# Side-chain swaps in a minibinder against a bacterial cupin

The target was a bacterial cupin type-2 domain-containing protein.

Target sequence: MSVLDLSKTPVHLGLGATVLPQPPHDGSMEWYQRYGAAHADDGAEGRLVAVHSFDADWATWEVHPNGEELVYIISGKMTLIQDIDGEHREVQMAAGEAAINPRGVWHTAKVVEPVTALFITAGEGTRNEVR

Starting minibinder sequence: RRYSAQFEGKTGKEILRQAYNRIMEDPEEGFDFLREYAEEDIDDEEERAELEAAIDDTERRMAQGEGYLPDLFSAIYELLERR

Predicted starting complex, target first:
Amino acid sequence: MSVLDLSKTPVHLGLGATVLPQPPHDGSMEWYQRYGAAHADDGAEGRLVAVHSFDADWATWEVHPNGEELVYIISGKMTLIQDIDGEHREVQMAAGEAAINPRGVWHTAKVVEPVTALFITAGEGTRNEVR
Amino acid sequence: RRYSAQFEGKTGKEILRQAYNRIMEDPEEGFDFLREYAEEDIDDEEERAELEAAIDDTERRMAQGEGYLPDLFSAIYELLERR
């Protein structure tokens, strides 16, 4: 049995109800490319579980066109902003709270207190754009 | 002055959007684009120095695999969004 630090070692939830620790996350596009290639057979049903920390408003919008994302706040406070048909929907989140980023919805975050959050993401095709 | 024509009539956010796309394809070229913008389009010495420091720090963090991509460029964004 091994204990995982999800902030360093993400986990893939794959077909066949599998739970697969991944190589250490380095934030690079190359990491995500290798991850996607290794799990391509799971398609849109594969999910990446990761923990990220951030203390500044995001500079980018992000979208997951091929699935939904669960965001759970472990600590801190942020405002999640979703762009739905050109309208910005805002929700303030704090520890113990979760929200869902729907398929194809561009979203970003503004930080009220430094955040550590768990993300469960169907991440195939994820894109980012400067907001 | 490899990029000067591309700075004409652009807001700071438009410059960052172009820089971001360049950085994601070729980090060295993309950060050079952004440094040239700082040198050519920011007349105030203190403001230019602040942006150049943010650029250097962001490049260093990116090269070391530090940070989380959505907020990695936040310092640069805040300096450019007003322009």

All structures and binding outcomes reported here were computational predictions, and none was measured experimentally.

## 1. Candidate K13L

In helix 1 of the starting binder, Lys13 donated a hydrogen bond to the backbone of target Arg131. Per the model, K13L probably enhanced recognition of the target, and this candidate became the current lead. Leu13 lost the hydrogen bond and only grazed Arg131, so the contacts did not explain the gain. Leucine may have helped to stabilize the helix.

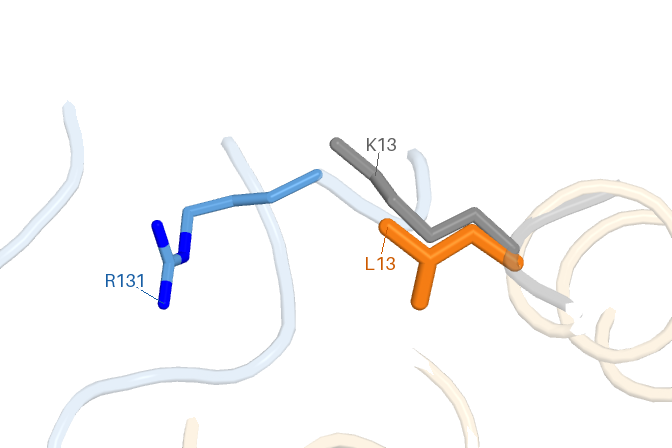
K13L beside target Arg131, with the old side chain in gray, the new one in orange and the target in blue. In every panel, a dashed line is a polar contact in that particular model; only those that persist from model to model count as bonds in the text.

## 2. Candidate N21R/Q64N

Binder Asn21, in helix 1, had no consistent partner on the target, while Gln64, in helix 3, brushed target Asp26. The predicted effect of N21R/Q64N was stronger binding, and both swaps joined K13L in the current lead. Neither new residue made a lasting target contact, and binder Tyr77 lost its hydrogen bond to the backbone of target Arg131. The interface offered no explanation for the improvement, and neither swap could be credited separately.

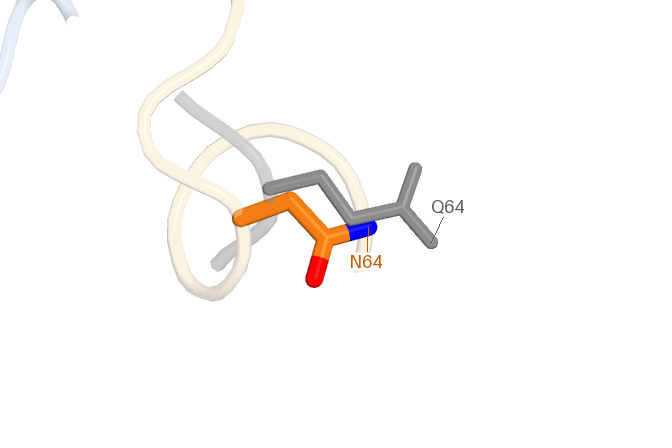
The Q64N swap, with no target residue near enough to be drawn.

## 3. Candidate Y77R

Tyr77, in binder helix 4, lay against target Ala59, Val130 and Arg131. Carrying Y77R, the binder was predicted to bind worse than the current lead. Arg77 stayed against Ala59 and Arg131 and formed a hydrogen bond to the latter's backbone, but it lost Val130. Reduced nonpolar contact and repulsion between the two arginines probably outweighed the added bond.

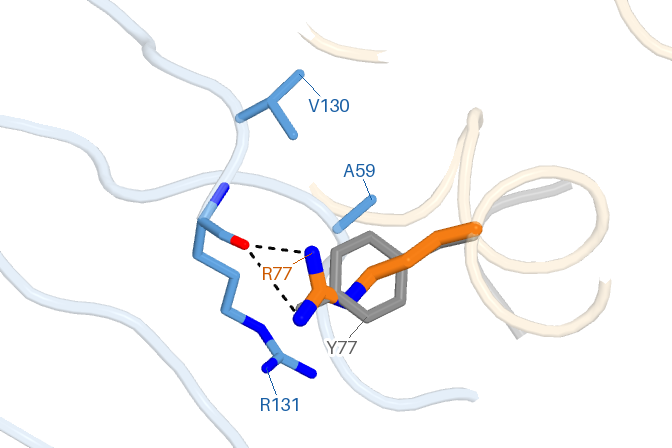
Y77R with target Ala59, Val130 and Arg131.

## 4. Candidate G65K

Gly65, in the binder loop between helices 3 and 4, made only glancing contact with target Asp26 and Gly27. The G65K variant's predicted affinity was roughly maintained, and the swap was not adopted. Lys65 reached target Asp26 and Ser28 and formed a salt bridge with the aspartate. The cost of desolvating the charges and ordering a flexible lysine may have cancelled the attraction.

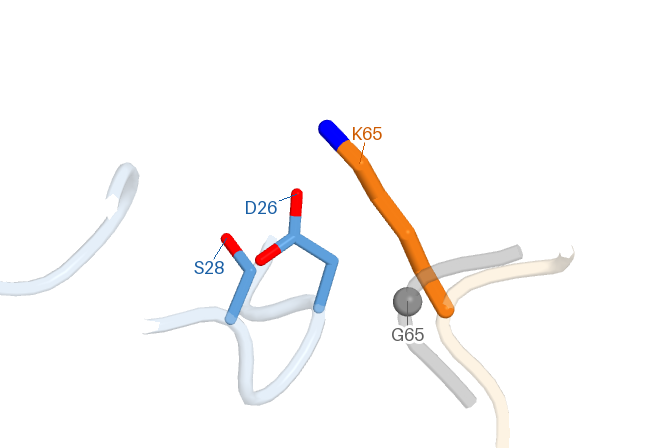
G65K with target Asp26 and Ser28.

## 5. Candidate P70R

Pro70, near the start of binder helix 4, rested on target Trp58 and shared a main-chain hydrogen bond with target Ala59. According to the model, P70R probably impaired recognition, so the current lead was retained.

Arg70 kept both interactions, reached target Phe119 and formed salt bridges with target Glu62 and Glu69. Elsewhere, binder Met24 gained target Met29, binder Tyr20 lost target Thr60, and binder Tyr68 exchanged target Phe54 and Trp58 for His25. The salt bridges apparently did not repay the loss of proline's rigid ring and the disturbed aromatic packing.

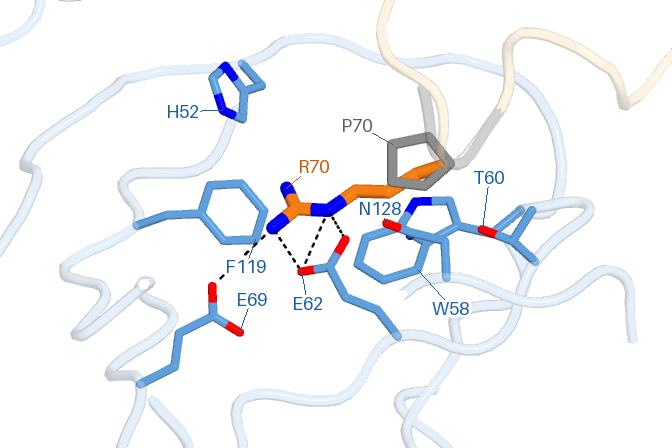
P70R among target His52, Trp58, Glu62, Glu69 and Phe119.

## 6. Candidate Y68F/P70I

Binder loop residue Tyr68 nestled among target His52, Phe54, Trp58 and Phe119, while Pro70 engaged target Trp58 and Ala59. The modelled effect of Y68F/P70I was much weaker binding than that of the current lead, and the pair was dropped. The model could not place this binder reliably, which left its contacts unknown. Either the missing hydroxyl or the branched replacement for proline could have been responsible.

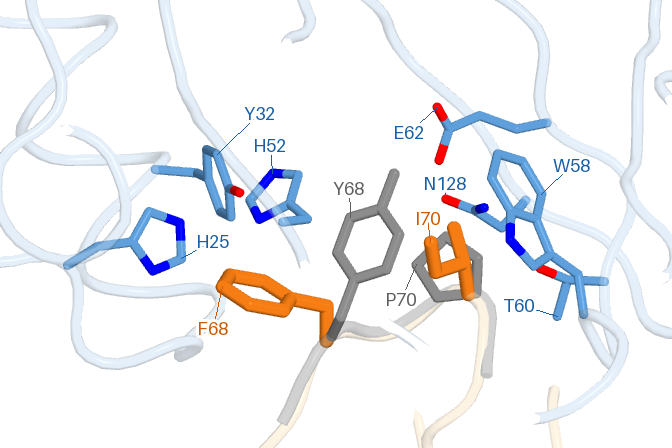
Y68F/P70I with target residues including His25, Tyr32, His52 and Trp58.

## 7. Candidate Y77D

This swap put a short acidic side chain in place of the helix 4 ring that covered target Ala59, Val130 and Arg131. With Y77D, the binder was expected to bind far worse than the current lead.

Asp77 retained Ala59, and both it and binder Glu81 formed salt bridges with Arg131. Binder Gly65 also gained a main-chain hydrogen bond to target Gly27. However, position 77 lost Val130, and binder Tyr20 lost target Thr60. Since both charges had now fared poorly here, tyrosine's broad packing surface probably mattered more than charge pairing.

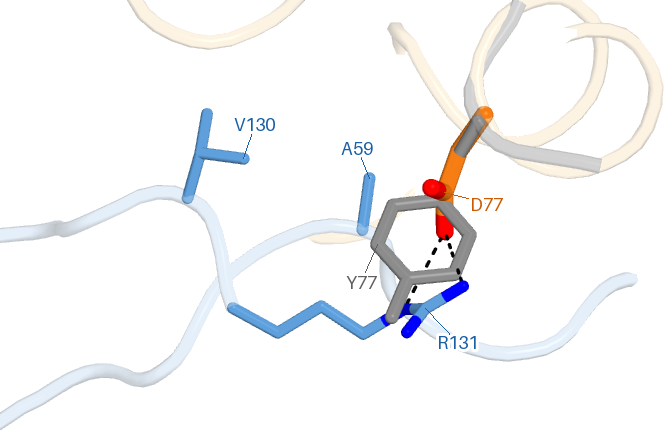
Y77D with target Ala59, Val130 and Arg131.

## 8. Candidate Y68F

Y68F alone removed the hydroxyl from the binder loop residue that met target His52, Phe54, Trp58 and Phe119. The variant's computed affinity was essentially maintained, and the current lead kept its tyrosine. Phe68 had the same partners, suggesting that the ring did most of the work. This pointed to P70I as the likelier cause of the loss in candidate 6, although that swap was not examined alone.

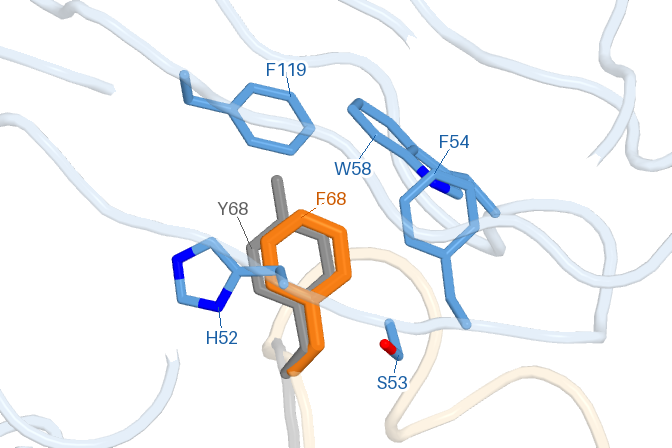
Y68F among target His52, Ser53, Phe54, Trp58 and Phe119.

## 9. Candidate R17N/P70L

Arg17, in binder helix 1, lay along target Val130 and hydrogen-bonded to the backbone of target Arg131. Binder Pro70 met target Trp58 and Ala59. Per the model, R17N/P70L probably impaired recognition severely, and the current lead stood. No dependable bound arrangement emerged. Shortening the arginine and replacing the proline could each have loosened part of the interface, but this candidate did not separate their effects.

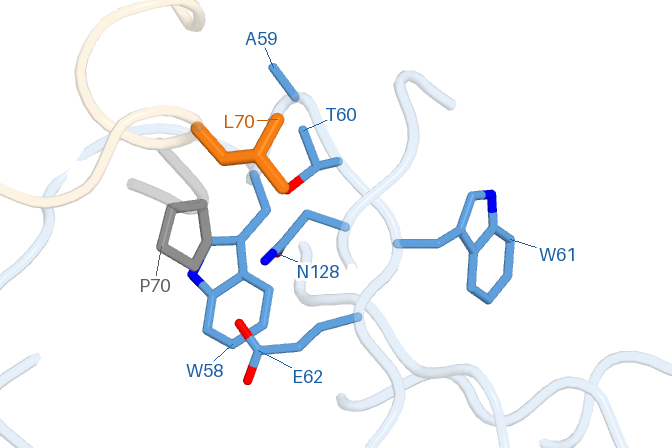
P70L, with the variant laid onto the earlier design's pose, near target Trp58, Ala59, Thr60 and Glu62.

## 10. Candidate L69D/F73Y

In binder helix 4, Leu69 lightly touched target Thr60 and Asn128, and Phe73 skimmed target Ala59. The expected effect of L69D/F73Y was far weaker binding, and neither swap was kept.

Asp69 instead grazed target His52 and Ser53, while Tyr73 remained marginally in touch with Ala59. Binder Tyr68 left target His52, Phe54 and Trp58 for His25, Gly27 and Tyr32. Added polarity may have disturbed the binder packing that positioned this ring, though the shift could not be assigned to either swap.

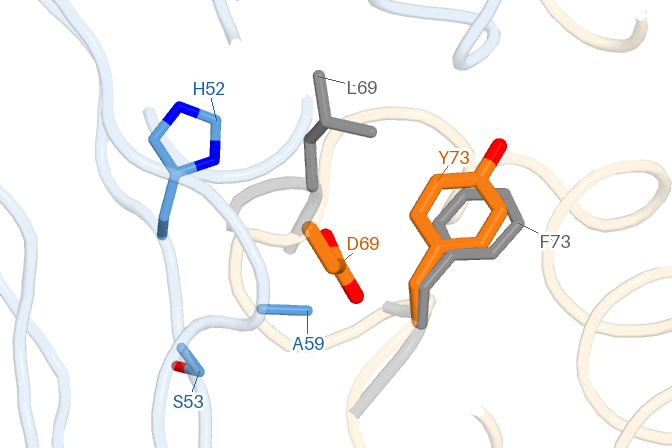
L69D/F73Y, with the old binder laid onto the new pose, near target His52, Ser53 and Ala59.

## 11. Candidate M62F

Met62, in binder helix 3, made no persistent contact with the target. Carrying M62F, the binder was predicted to bind much worse than the current lead. Its position on the target became uncertain, so contacts could not account for the result. One possibility was that a rigid ring fitted poorly in the space left by flexible methionine and distorted the following loop.

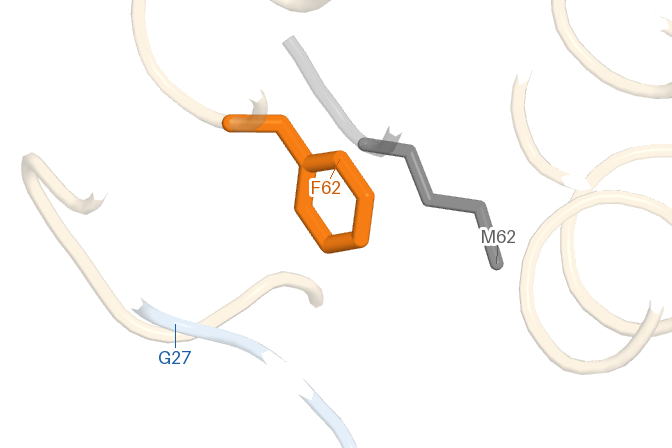
M62F with target Gly27.

## 12. Candidate G65N/Y77N

Asparagine replaced both binder Gly65, at the fringe of target Asp26 and Gly27, and binder Tyr77, which covered target Ala59, Val130 and Arg131. The G65N/Y77N variant's modelled affinity decreased sharply, leaving the current lead in place. The predicted complex was too uncertain to interpret. Loss of the Tyr77 ring was a plausible cause given the earlier swaps there, but a contribution from G65N could not be excluded.

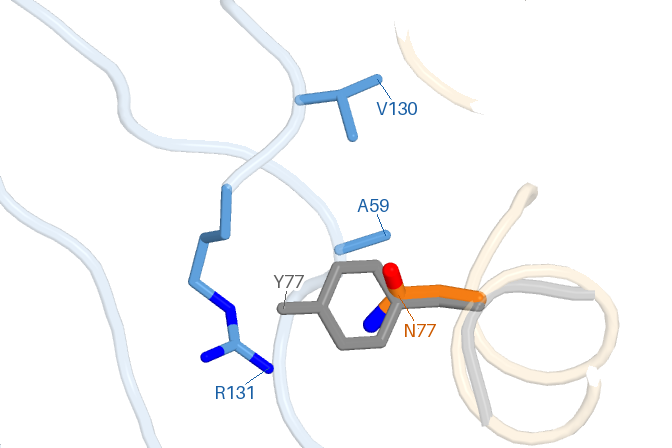
Y77N, with the variant laid onto the earlier design's pose, beside target Ala59, Val130 and Arg131.

## 13. Candidate D71E

Asp71, in binder helix 4, sat against target Phe54 and Trp58, with its negative charge near target Asp55. By the model's estimate, D71E probably left recognition intact, and it was not carried forward.

Glu71 kept Phe54, traded Trp58 for target Ala56 and hydrogen-bonded to the backbone of Asp55 and Ala56. Binder Ser74 also gained a hydrogen bond to the backbone of target Ala59. These additions may only have offset the lost tryptophan contact, while the like charges remained close.

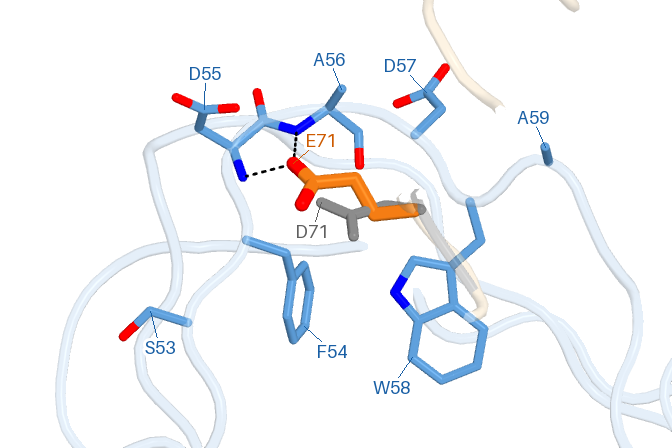
D71E alongside the target segment from Ser53 to Ala59.

## 14. Candidate G65K/Y77R

This candidate combined two earlier swaps, at binder Gly65 bordering target Asp26 and Gly27, and at binder Tyr77 against target Ala59, Val130 and Arg131. The computed effect of G65K/Y77R was weaker binding than that of the current lead.

Lys65 again formed a salt bridge with Asp26, and binder Asp71 picked up target Ala56. Arg77 again bonded to the Arg131 backbone, but lost Val130 and brought like charges together. In light of the single swaps, Y77R probably caused the decline, which the lysine did not rescue.

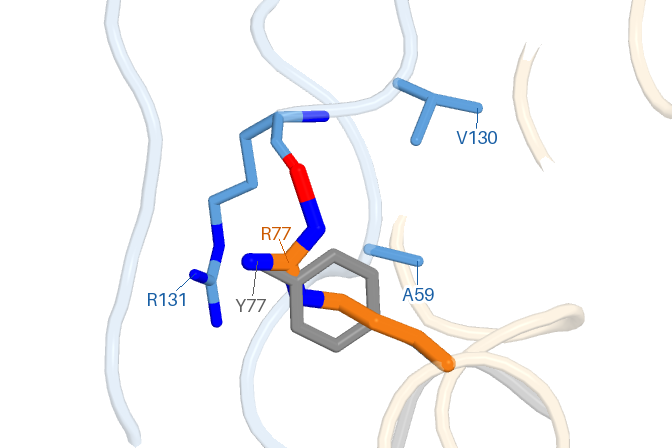
Y77R with target Ala59, Val130 and Arg131.

## 15. Candidate G67I

Gly67, directly before Tyr68 in the binder loop, had only faint contact with target Gly27. With G67I, the binder was computed to bind far worse than the current lead. Ile67 settled against target Met29, while Tyr68 lost target His52, Phe54 and Trp58 and met Tyr32 instead. Glycine permits backbone angles that are unfavorable for isoleucine, so the swap may have reshaped the loop and displaced the aromatic anchor.

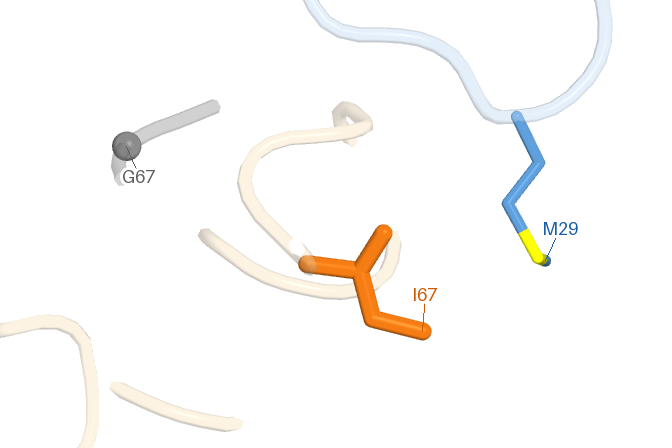
G67I, with the old binder laid onto the new pose, beside target Met29.

## 16. Candidate P70L

Leucine alone replaced binder Pro70, the helix 4 residue that rested on target Trp58 and bonded through its backbone to target Ala59. The P70L variant's predicted affinity decreased greatly, and the proline stayed.

Leu70 preserved both interactions and added target Glu62, so the contacts did not explain the decline. Every replacement here had been unfavorable, suggesting a need for proline's compact shape or backbone constraint. P70L could also have sufficed for the loss in candidate 9, leaving the effect of R17N unresolved.

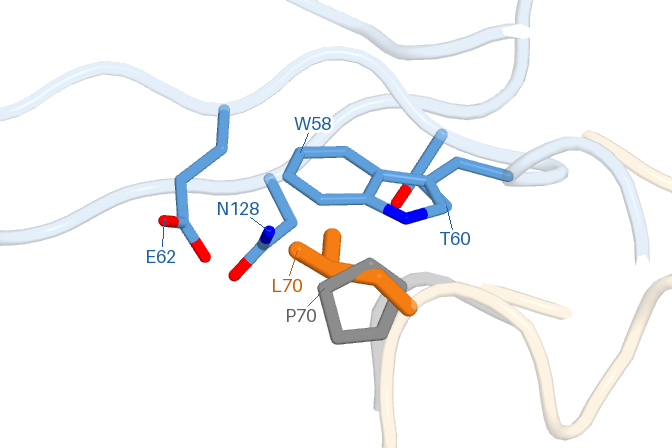
P70L with target Trp58, Thr60, Glu62 and Asn128.

## 17. Candidate S74Y

Ser74, in binder helix 4, formed a hydrogen bond with the backbone of target Asp57. Per the model, S74Y probably impaired recognition, and the current lead was unchanged.

Tyr74 leaned on target Ala56 and Asp57 without that bond. Binder Arg17 and Asp71 gained hydrogen bonds to the target backbone at Val130 and Asp55, respectively, and binder Met24 reached target Met29. A hydroxyl held close to the helix apparently suited this target loop better than a bulky ring did.

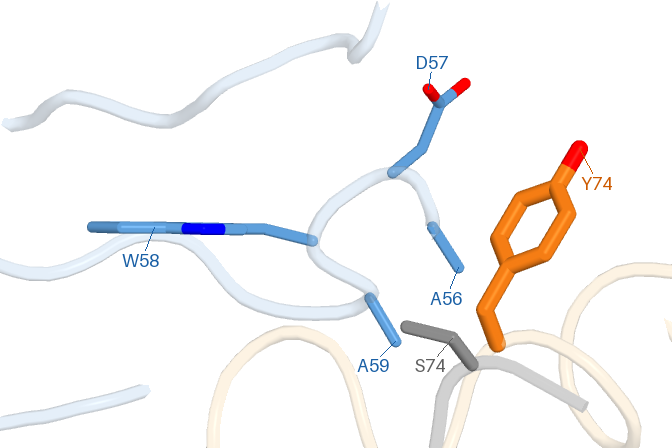
S74Y with target Ala56, Asp57, Trp58 and Ala59.

## 18. Candidate D71T

Threonine replaced binder Asp71, which contacted target Phe54 and Trp58 from helix 4 and lay near target Asp55. The predicted effect of D71T was stronger binding, and this candidate became the current lead. Thr71 retained both aromatic partners without placing a negative charge beside Asp55. Relief of that repulsion was a plausible reason, consistent with the lack of gain from glutamate, which had kept the charge.

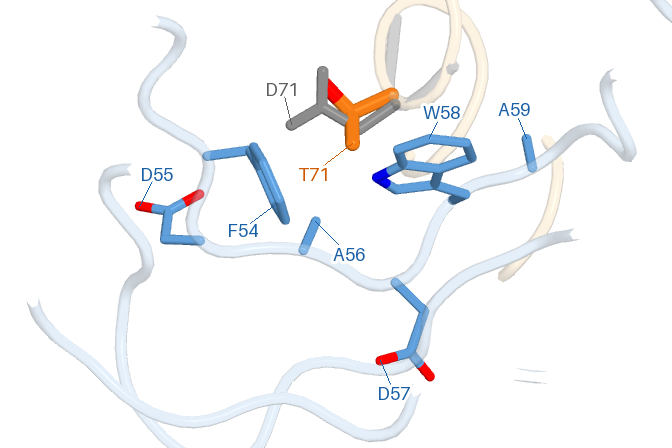
D71T alongside the target segment from Phe54 to Ala59.

## Final design and target preferences

The best design was K13L/N21R/Q64N/D71T. It was predicted to bind far better than the starting design, and its interface was modelled with confidence.

Final sequence: RRYSAQFEGKTGLEILRQAYRRIMEDPEEGFDFLREYAEEDIDDEEERAELEAAIDDTERRMANGEGYLPTLFSAIYELLERR

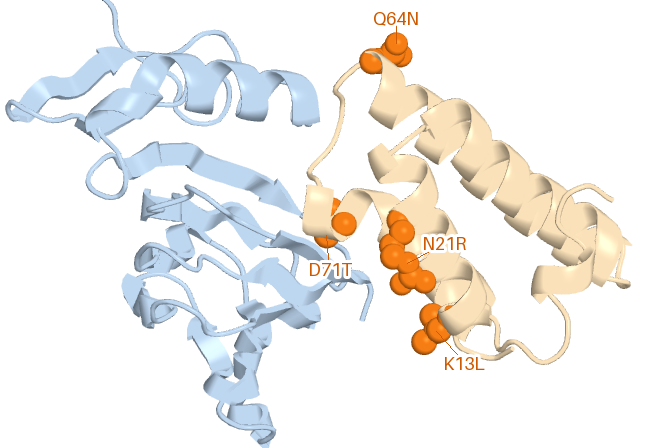
The whole final complex, with the target in pale blue, the binder in pale orange and side chains that differ from the start as orange spheres.

The predictions favored a binder that covered two target patches. At the aromatic patch of His52, Phe54 and Trp58, they favored a ring at binder position 68, either tyrosine or phenylalanine, with proline at 70 and neutral threonine at 71. Nearby, the small binder Ser74 supplied a hydrogen bond to the backbone of target Asp57.

At the patch around target Val130 and Arg131, the predictions preferred tyrosine at binder position 77 to either charge. In the final model, it covered both residues and target Ala59, and again hydrogen-bonded to the Arg131 backbone. Binder Leu16, Arg17 and Tyr20 also gathered around Val130, although none was varied alone. At the periphery, leucine was preferred to lysine at binder position 13, and Arg21 and Asn64 were favored as a pair.

The predictions argued against replacing binder Pro70, adding bulk at positions 62, 67 or 74, making positions 69 and 73 more polar together, or keeping an acid beside target Asp55. No candidate that added a salt bridge improved predicted binding. Overall, the model favored preserving the aromatic packing and the loop that presented it while removing nearby charge repulsion.